Client: The target is a phage protein from Bacillales.

Target sequence: MTQYIYIASPKELSTGSFGLNPVSSEQPNVFETELDFAHLSFEDNYDPKSKSRFSYSPHFSFEFQVACSFNFLHLKNGLKGNATDDKCMALLYSYIDEALKSNGFVDYFTCWNGEEELLITNKRSIQWADIKTSYDLVLADREFWEITL

Starting minibinder: PKIRPATESRREAMQQRHDVRQMMVGVYRVYLEHQQRKAANPGTAVGRESAAILAELKEVLEVLEEMLEAIDEQDAAHQ

Folding the sequences together gives this model.
């Protein structure tokens, strides 16, 4: 069963893999440690066949959306993560920070695959300035944040 | 007024990419274990056994990368 992170914005969002640190540019698939391989991959909501965007969830109203399979539920209630968790949370923080600086607004949501249409458990409006550490971004299941600068 | 939902074909591709990436994580963990075992056992049968396993795991990782490319190509083509 797969937990997804969804981010939606009124403006375009970056896609691809973030955090891969291979031993050299000549060996892009070789990593020295598990931490060097730890990464997040974001997929867009664009369908090249129809040349249009779809929505990952009926809870979103913004046109531009990304999906990332990443489960941070074990970090809920301030539980300490391992080094891989630290890296991935920092990558997520940097992603949202960059998106907000470009776009001003993001919706931020997590759910299990296939549960995107189930009721939001907790919906909050968050000022980005109130997020002090990357671990502040840990959501409960089906928690939905409207984040603004 | 509302954006259409993701197609079932896109949902299948999302799940397939996730599954392949999870397989890669598992394979890579075993790969790193054998790298350490090989380095700790130079010039021995244990070290040579780990070197052979590393070669097999490298081929598995290459196949998994090819599967990701194939999923992406099929998803883009929609055909």
């Amino acid at each position: 069963m797969t937990q997804y992170i969804y981010i939606a914005s009124p403006k375009e969002l970056s896609t691809g893999s973030f955090g891969l640190n291979p031993v050299s540019s000549e060996q892009p698939n070789v990593f020295e440690t598990e931490l060097d391989f730890a990464h997040l991959s974001f997929e867009d909501n664009y369908d090249p066949k129809s040349k249009s965007r779809f929505s990952y969830s009926p809870h979103f109203s913004f046109e531009f959306q990304v999906a990332c399979s990443f489960n941070f539920l074990h970090l809920k209630n301030g539980l300490k993560g391992n080094a891989t968790d630290d890296k991935c949370m920092a990558l997520l923080y940097s992603y949202i920070d960059e998106a907000l600086k470009s776009n001003g607004f993001v919706d931020y949501f997590t759910c299990w695959n296939g549960e995107e249409e189930l009721l939001i458990t907790n919906k909050r409006s968050i000022q980005w300035a109130d997020i002090k550490t990357s671990y502040d971004l840990v959501l409960a299941d089906r928690e939905f944040w409207e984040i603004t600068l | 007024p509302k954006i259409r939902p993701a197609t079932e074909s896109r949902r299948e591709a999302m799940q397939q990419r996730h599954d392949v990436r999870q397989m890669m994580v598992g394979v890579y963990r075993v790969y790193l274990e054998h790298q350490q075992r090989k380095a700790a056992n130079p010039g021995t049968a244990v070290g040579r056994e780990s070197a052979a396993i590393l070669a097999e795991l490298k081929e598995v990782l290459e196949v998994l990368e090819e599967m990701l490319e194939a999923i992406d190509e099929q998803d883009a083509a929609h055909q």

Consultant: Every structure and binding outcome here is a prediction, with nothing measured.

Client: The first candidate is Y28->E, in the binder's first helix. Y28 lies against target F31 and F37 and hydrogen-bonds to the F31 backbone. What happens?

Consultant: The mutation is predicted to be deleterious, with no reliable binding pose. A charged glutamate probably makes a poor substitute for a ring beside two phenylalanines. The starting design remains the incumbent, the best so far, on which each candidate is built.

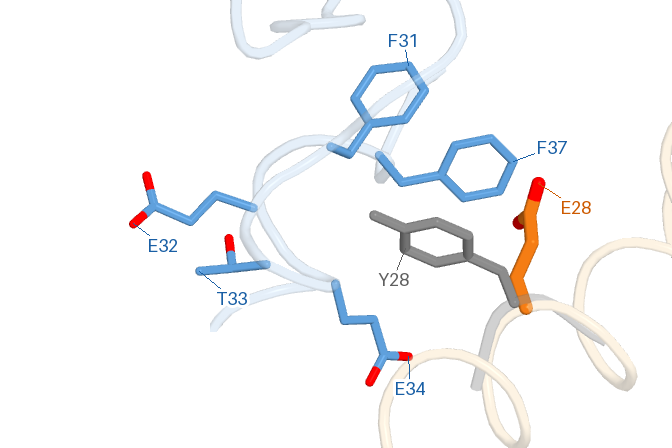
Y28->E overlaid on the earlier pose near target F31 and F37, with the old side chain gray, the new one orange and target residues blue. These views use one predicted model apiece and draw its polar contacts as dashes; a bond that most other predictions lack is treated as absent in the text.

Client: What about A76->L in the second helix, where alanine grazes target P48 and K49?

Consultant: It is predicted to be neutral, so the incumbent stays. Leucine rests against P48, but that nonpolar contact apparently adds little.

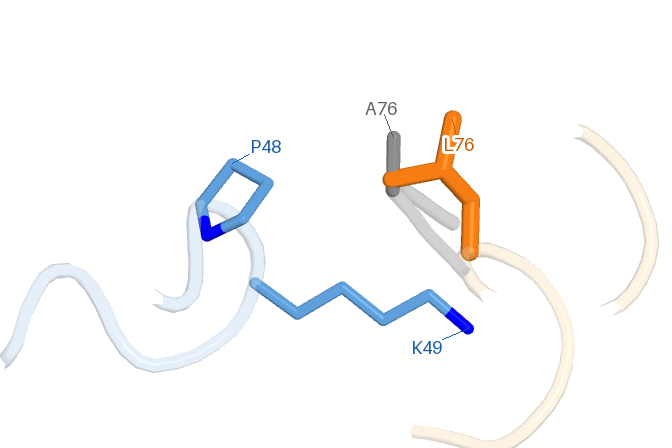
A76->L beside target P48 and K49.

Client: Binder Q35, in the first helix, only brushes target F31. How does Q35->W fare?

Consultant: It is computed to be unfavorable, and the binder's placement becomes uncertain. Tryptophan may be too bulky here, even with an aromatic neighbor.

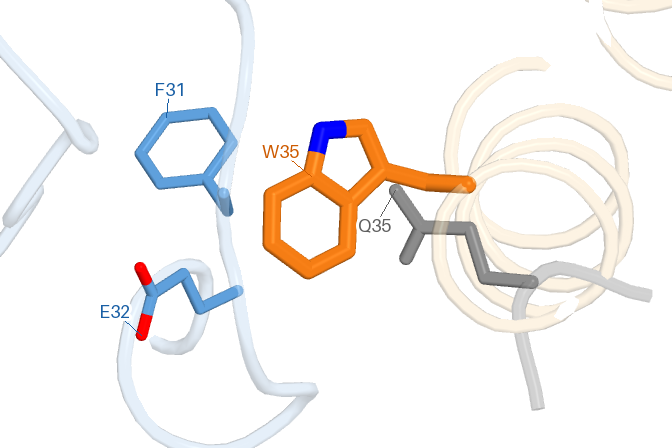
Q35->W near target F31 and E32.

Client: And M14->R? This first-helix methionine nestles against target Y4 and Y56, and its backbone hydrogen-bonds to Y4.

Consultant: The candidate is less likely to bind, by the model. No dependable pose emerges, but the two tyrosines plausibly prefer a flexible nonpolar chain to a charge.

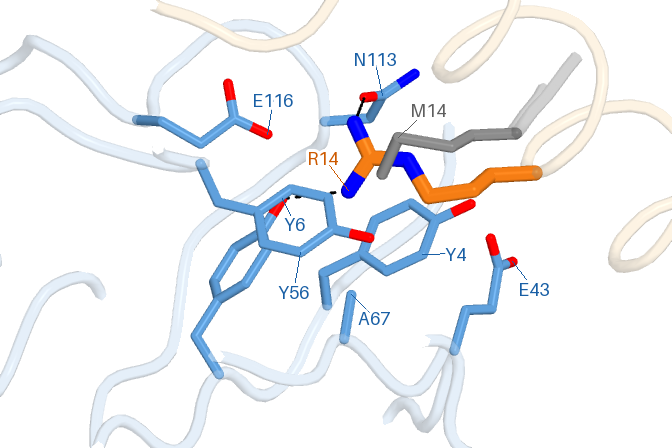
M14->R among target Y4, Y6 and Y56.

Client: In the binder's opening loop, P5 lightly touches target F54 and S55. What does P5->A do?

Consultant: It is predicted to destabilize the complex, leaving the pose unresolved. Such faint contacts don't explain that; perhaps proline's rigidity holds the neighboring residues in place.

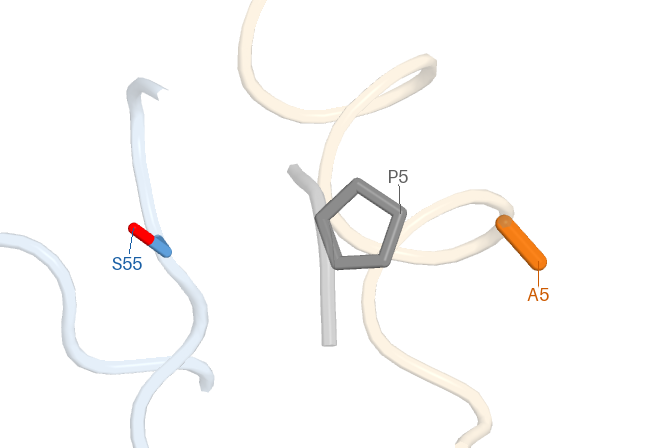
P5->A overlaid on the earlier pose beside target S55.

Client: Next is Q15->S, in the first helix. The glutamine hydrogen-bonds to target T2 and N113.

Consultant: This mutation is computed to be unfavorable, without a clear binding geometry. Serine is also polar, but probably too short to bridge both partners.

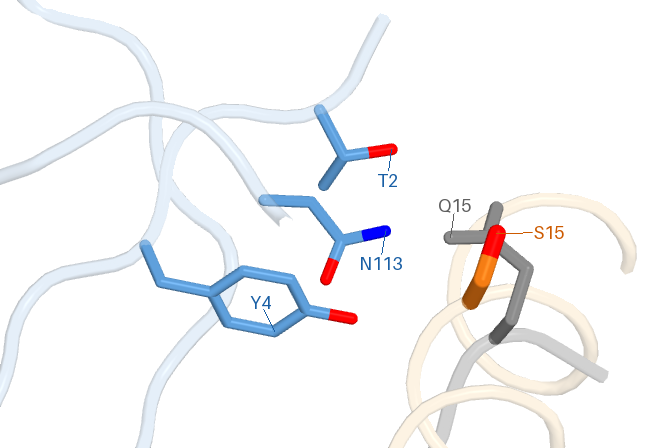
Q15->S near target T2, Y4 and N113.

Client: What if M14->T replaces the methionine lying against target Y4 and Y56?

Consultant: That is predicted to be deleterious, and the binder finds no convincing position. Short, branched threonine likely covers the rings poorly, and it is less suited to a helix.

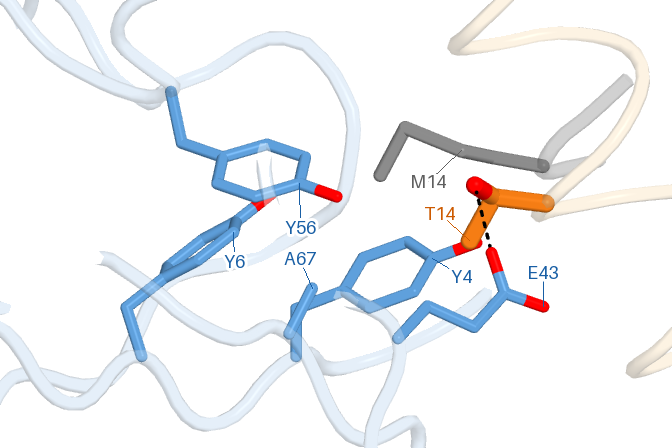
M14->T with target Y4, Y6 and Y56.

Client: How about I3->V? This binder loop residue leans on target F54, S55 and E63.

Consultant: By the model, binding becomes less likely, and the pose is doubtful. Valine is only one carbon smaller, which suggests the loop's fit is sensitive to reach in this design.

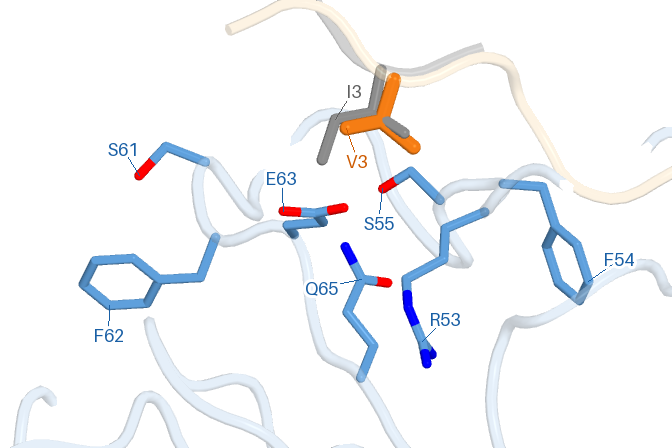
I3->V beside target F54, S55 and E63.

Client: And R4->H, next door? The arginine forms a salt bridge with target D47, hydrogen-bonds to S50 and S52, rests on F54 and pairs backbones with S55.

Consultant: It is predicted to destabilize the complex. No trustworthy arrangement appears, presumably because histidine, shorter and mostly uncharged, cannot sustain that network.

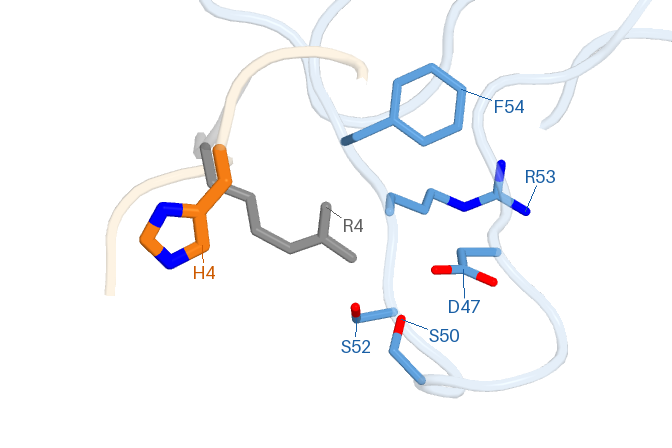
R4->H near target D47, S50, S52 and F54.

Client: Suppose R29->E and Q74->F come together. First-helix R29 forms a salt bridge with target E34, while second-helix Q74 has no consistent partner.

Consultant: The pair is computed to be unfavorable, with no settled pose. Repulsion between the new glutamate and E34 is plausible, though neither mutation is tested alone.

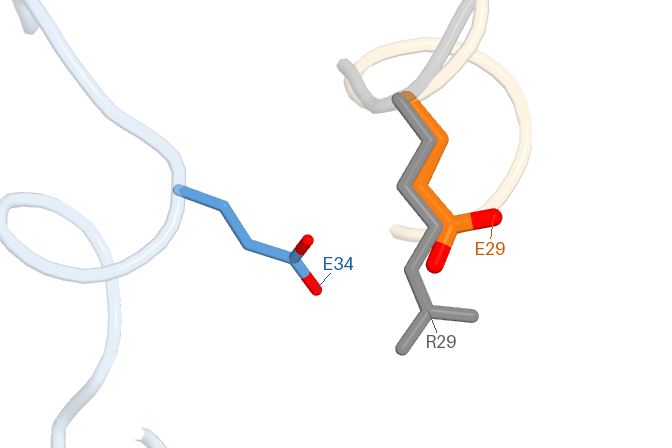
R29->E overlaid on the earlier pose beside target E34.

Client: What about Q15->S with H78->W? Q15 bonds to target T2 and N113, and second-helix H78 sits against target K49.

Consultant: Together they are predicted to be deleterious, and the geometry is unclear. The serine is unfavorable by itself, so all I can say of tryptophan is that it offers no rescue.

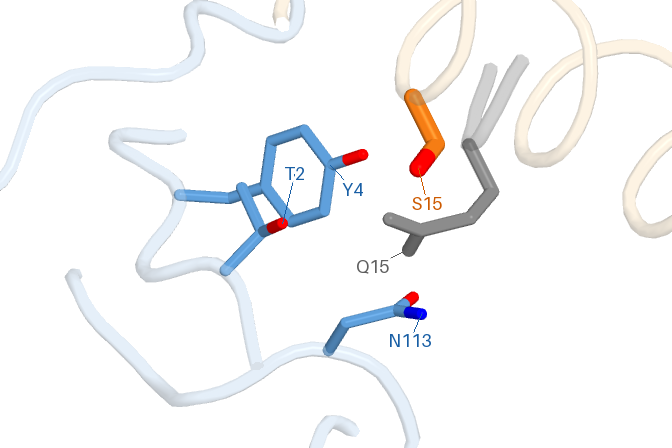
Q15->S in the double mutant, near target T2 and N113.

Client: Binder A6, in the opening loop, touches target F54 and shares a backbone hydrogen bond with S55. What follows from A6->M?

Consultant: It is predicted to stabilize the complex greatly, and this candidate becomes the incumbent. Methionine keeps both contacts and also reaches target Y56, probably covering more of the aromatic surface. Elsewhere, binder R11 trades hydrogen bonds with target Y6 and Y56 for one with N113, and binder R4 loses its bond to S52.

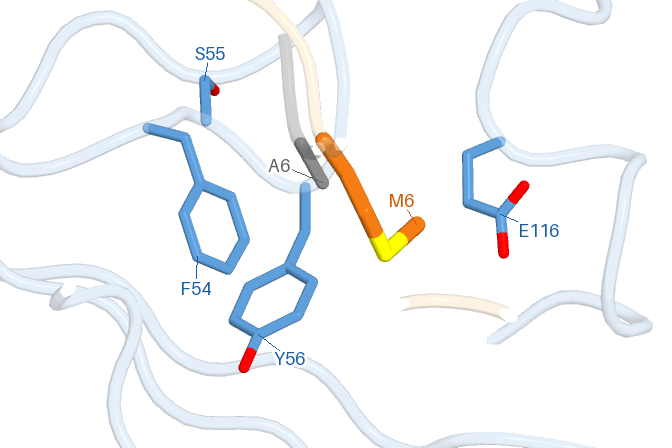
A6->M beside target F54, S55 and Y56.

Client: Now take R11->Y with R21->Y, both in the first helix. R11 bonds to target N113 and forms a salt bridge with E116; R21 hydrogen-bonds to target S41.

Consultant: This candidate is far less likely to bind, by the model, and lacks a credible pose. Stiff, neutral rings may suit these polar partners poorly, but the two effects cannot be separated.

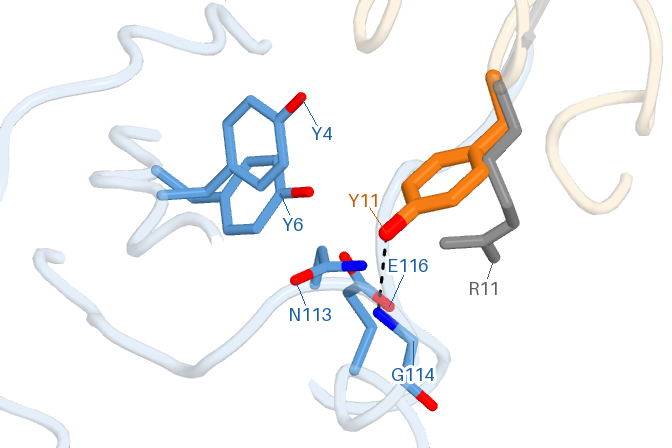
R11->Y near target Y4, N113 and E116.

Client: And R11->V alone, at that same contact with target N113 and E116?

Consultant: It is computed to be strongly unfavorable. Valine touches N113 and bonds to it through the backbone, but the salt bridge disappears, a likely cause. Binder R10 also loses two hydrogen bonds, and a new salt bridge from binder R21 to target E43 does not compensate.

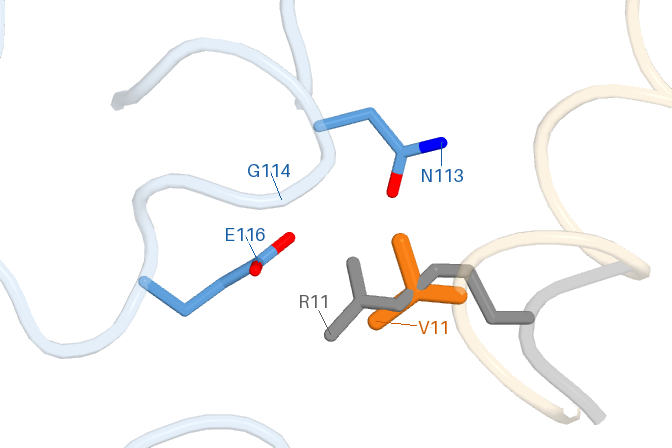
R11->V beside target N113, G114 and E116.

Client: How does R11->S compare, putting a small polar group where arginine meets target N113 and E116?

Consultant: It too is predicted to be highly deleterious. Serine hydrogen-bonds to target Y4 instead. All three replacements remove the positive charge, suggesting that pairing with E116 matters.

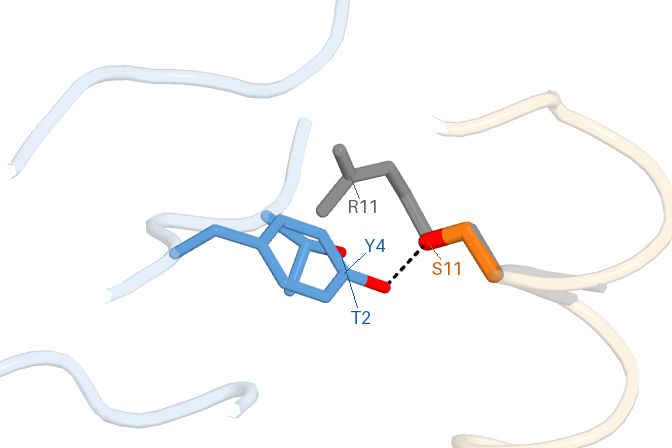
R11->S near target T2 and Y4, with the old binder overlaid on the new pose.

Client: Consider K2->P with Q79->N, in the loops at opposite ends of the binder. K2 has no lasting contact, and Q79 skims target K49.

Consultant: The combination is predicted to be beneficial, so both join M6 in the incumbent. N79 fits against target D47 and pairs backbones with K49, while P2 still lacks a regular partner. Binder R4 regains bonding to target S52 and binder R10 gains a salt bridge with D47, though the bonds from M6 to S55 and R10 to D44 go. Either the tail contacts or a stiffer opening loop could be responsible.

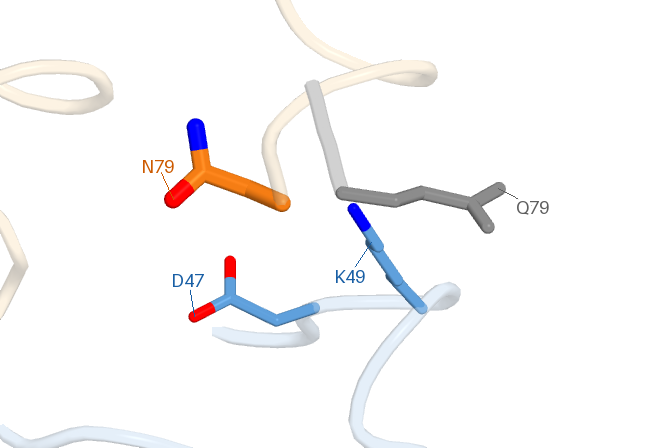
Q79->N near target D47 and K49, with the old binder overlaid on the new pose.

Client: First-helix R17 makes a salt bridge with target E43. What about R17->A?

Consultant: That is predicted to destabilize the complex severely, with no well-defined pose. Alanine has neither charge nor reach, so the lost bridge is the probable reason.

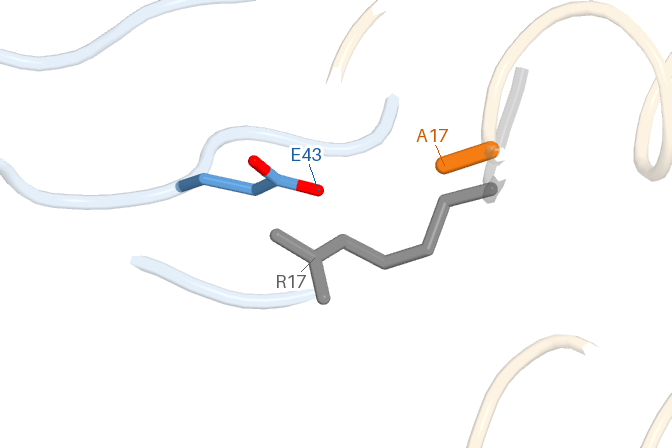
R17->A beside target E43.

Client: And Y31->M, at a first-helix position with no persistent target contact?

Consultant: It is computed to be favorable and is carried into the incumbent. Methionine merely grazes target N29, which hardly explains the gain. The effect may be indirect: binder M6 recovers its backbone bond to target S55, and binder R11 and R21 settle against N113 and S41, although binder M24 leaves F37.

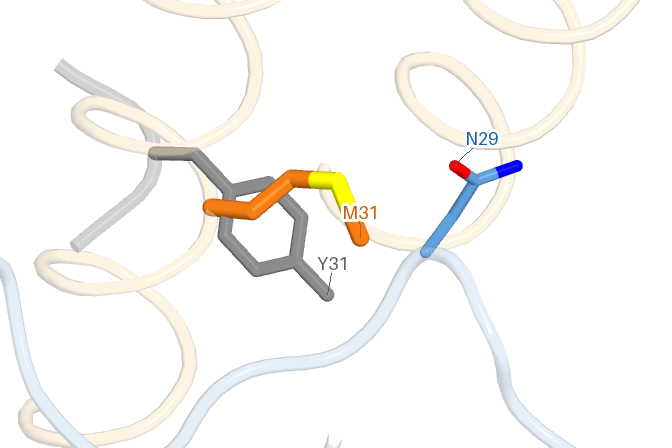
Y31->M near target N29.

Client: What does A77->Y do? This second-helix alanine hydrogen-bonds through its backbone to target K49.

Consultant: The mutation is predicted to be neutral and is not kept. Tyrosine only brushes K49 and the bond is gone, suggesting it contributes little.

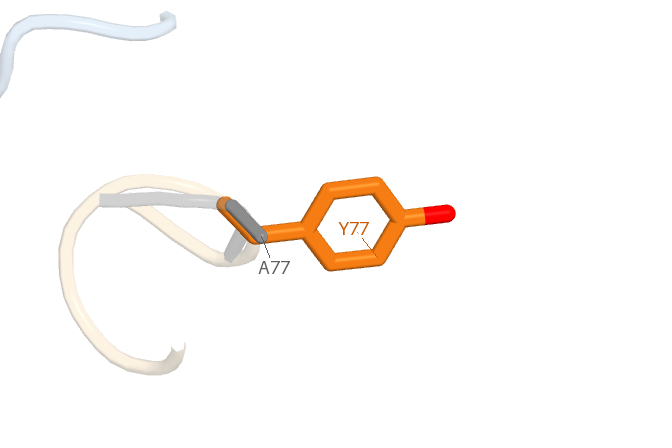
A77->Y, with no target residue close enough to be drawn.

Client: Which design comes out best overall?

Consultant: The one carrying K2->P, A6->M, Y31->M and Q79->N. By the model, it is far more likely to bind than the start, and its interface is confidently predicted.

Its sequence: PPIRPMTESRREAMQQRHDVRQMMVGVYRVMLEHQQRKAANPGTAVGRESAAILAELKEVLEVLEEMLEAIDEQDAAHN

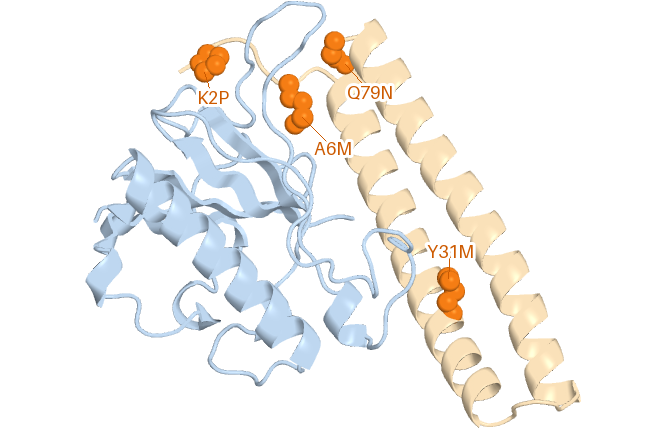
The final complex, with the target pale blue, the binder pale orange and the mutated side chains as orange spheres.

Client: So what does this target want from a binder?

Consultant: The predictions favor nonpolar cover for its aromatic residues: binder M6 on target F54 and Y56, M14 on Y4 and Y56, and Y28 on F31 and F37. They also favor arginines facing its acidic residues, with binder R4 at target D47, R11 at E116, R17 at E43 and, less certainly, R29 at E34. Binder position 15 suits a polar chain long enough to reach target T2 and N113, and the opening loop does better keeping I3 and P5.

The changes to avoid, by the model, are removing those positive charges, shortening side chains that span the interface, putting charge against the aromatic patches and placing tryptophan at binder position 35. Extra bulk at binder positions 76 or 77 brings no predicted gain.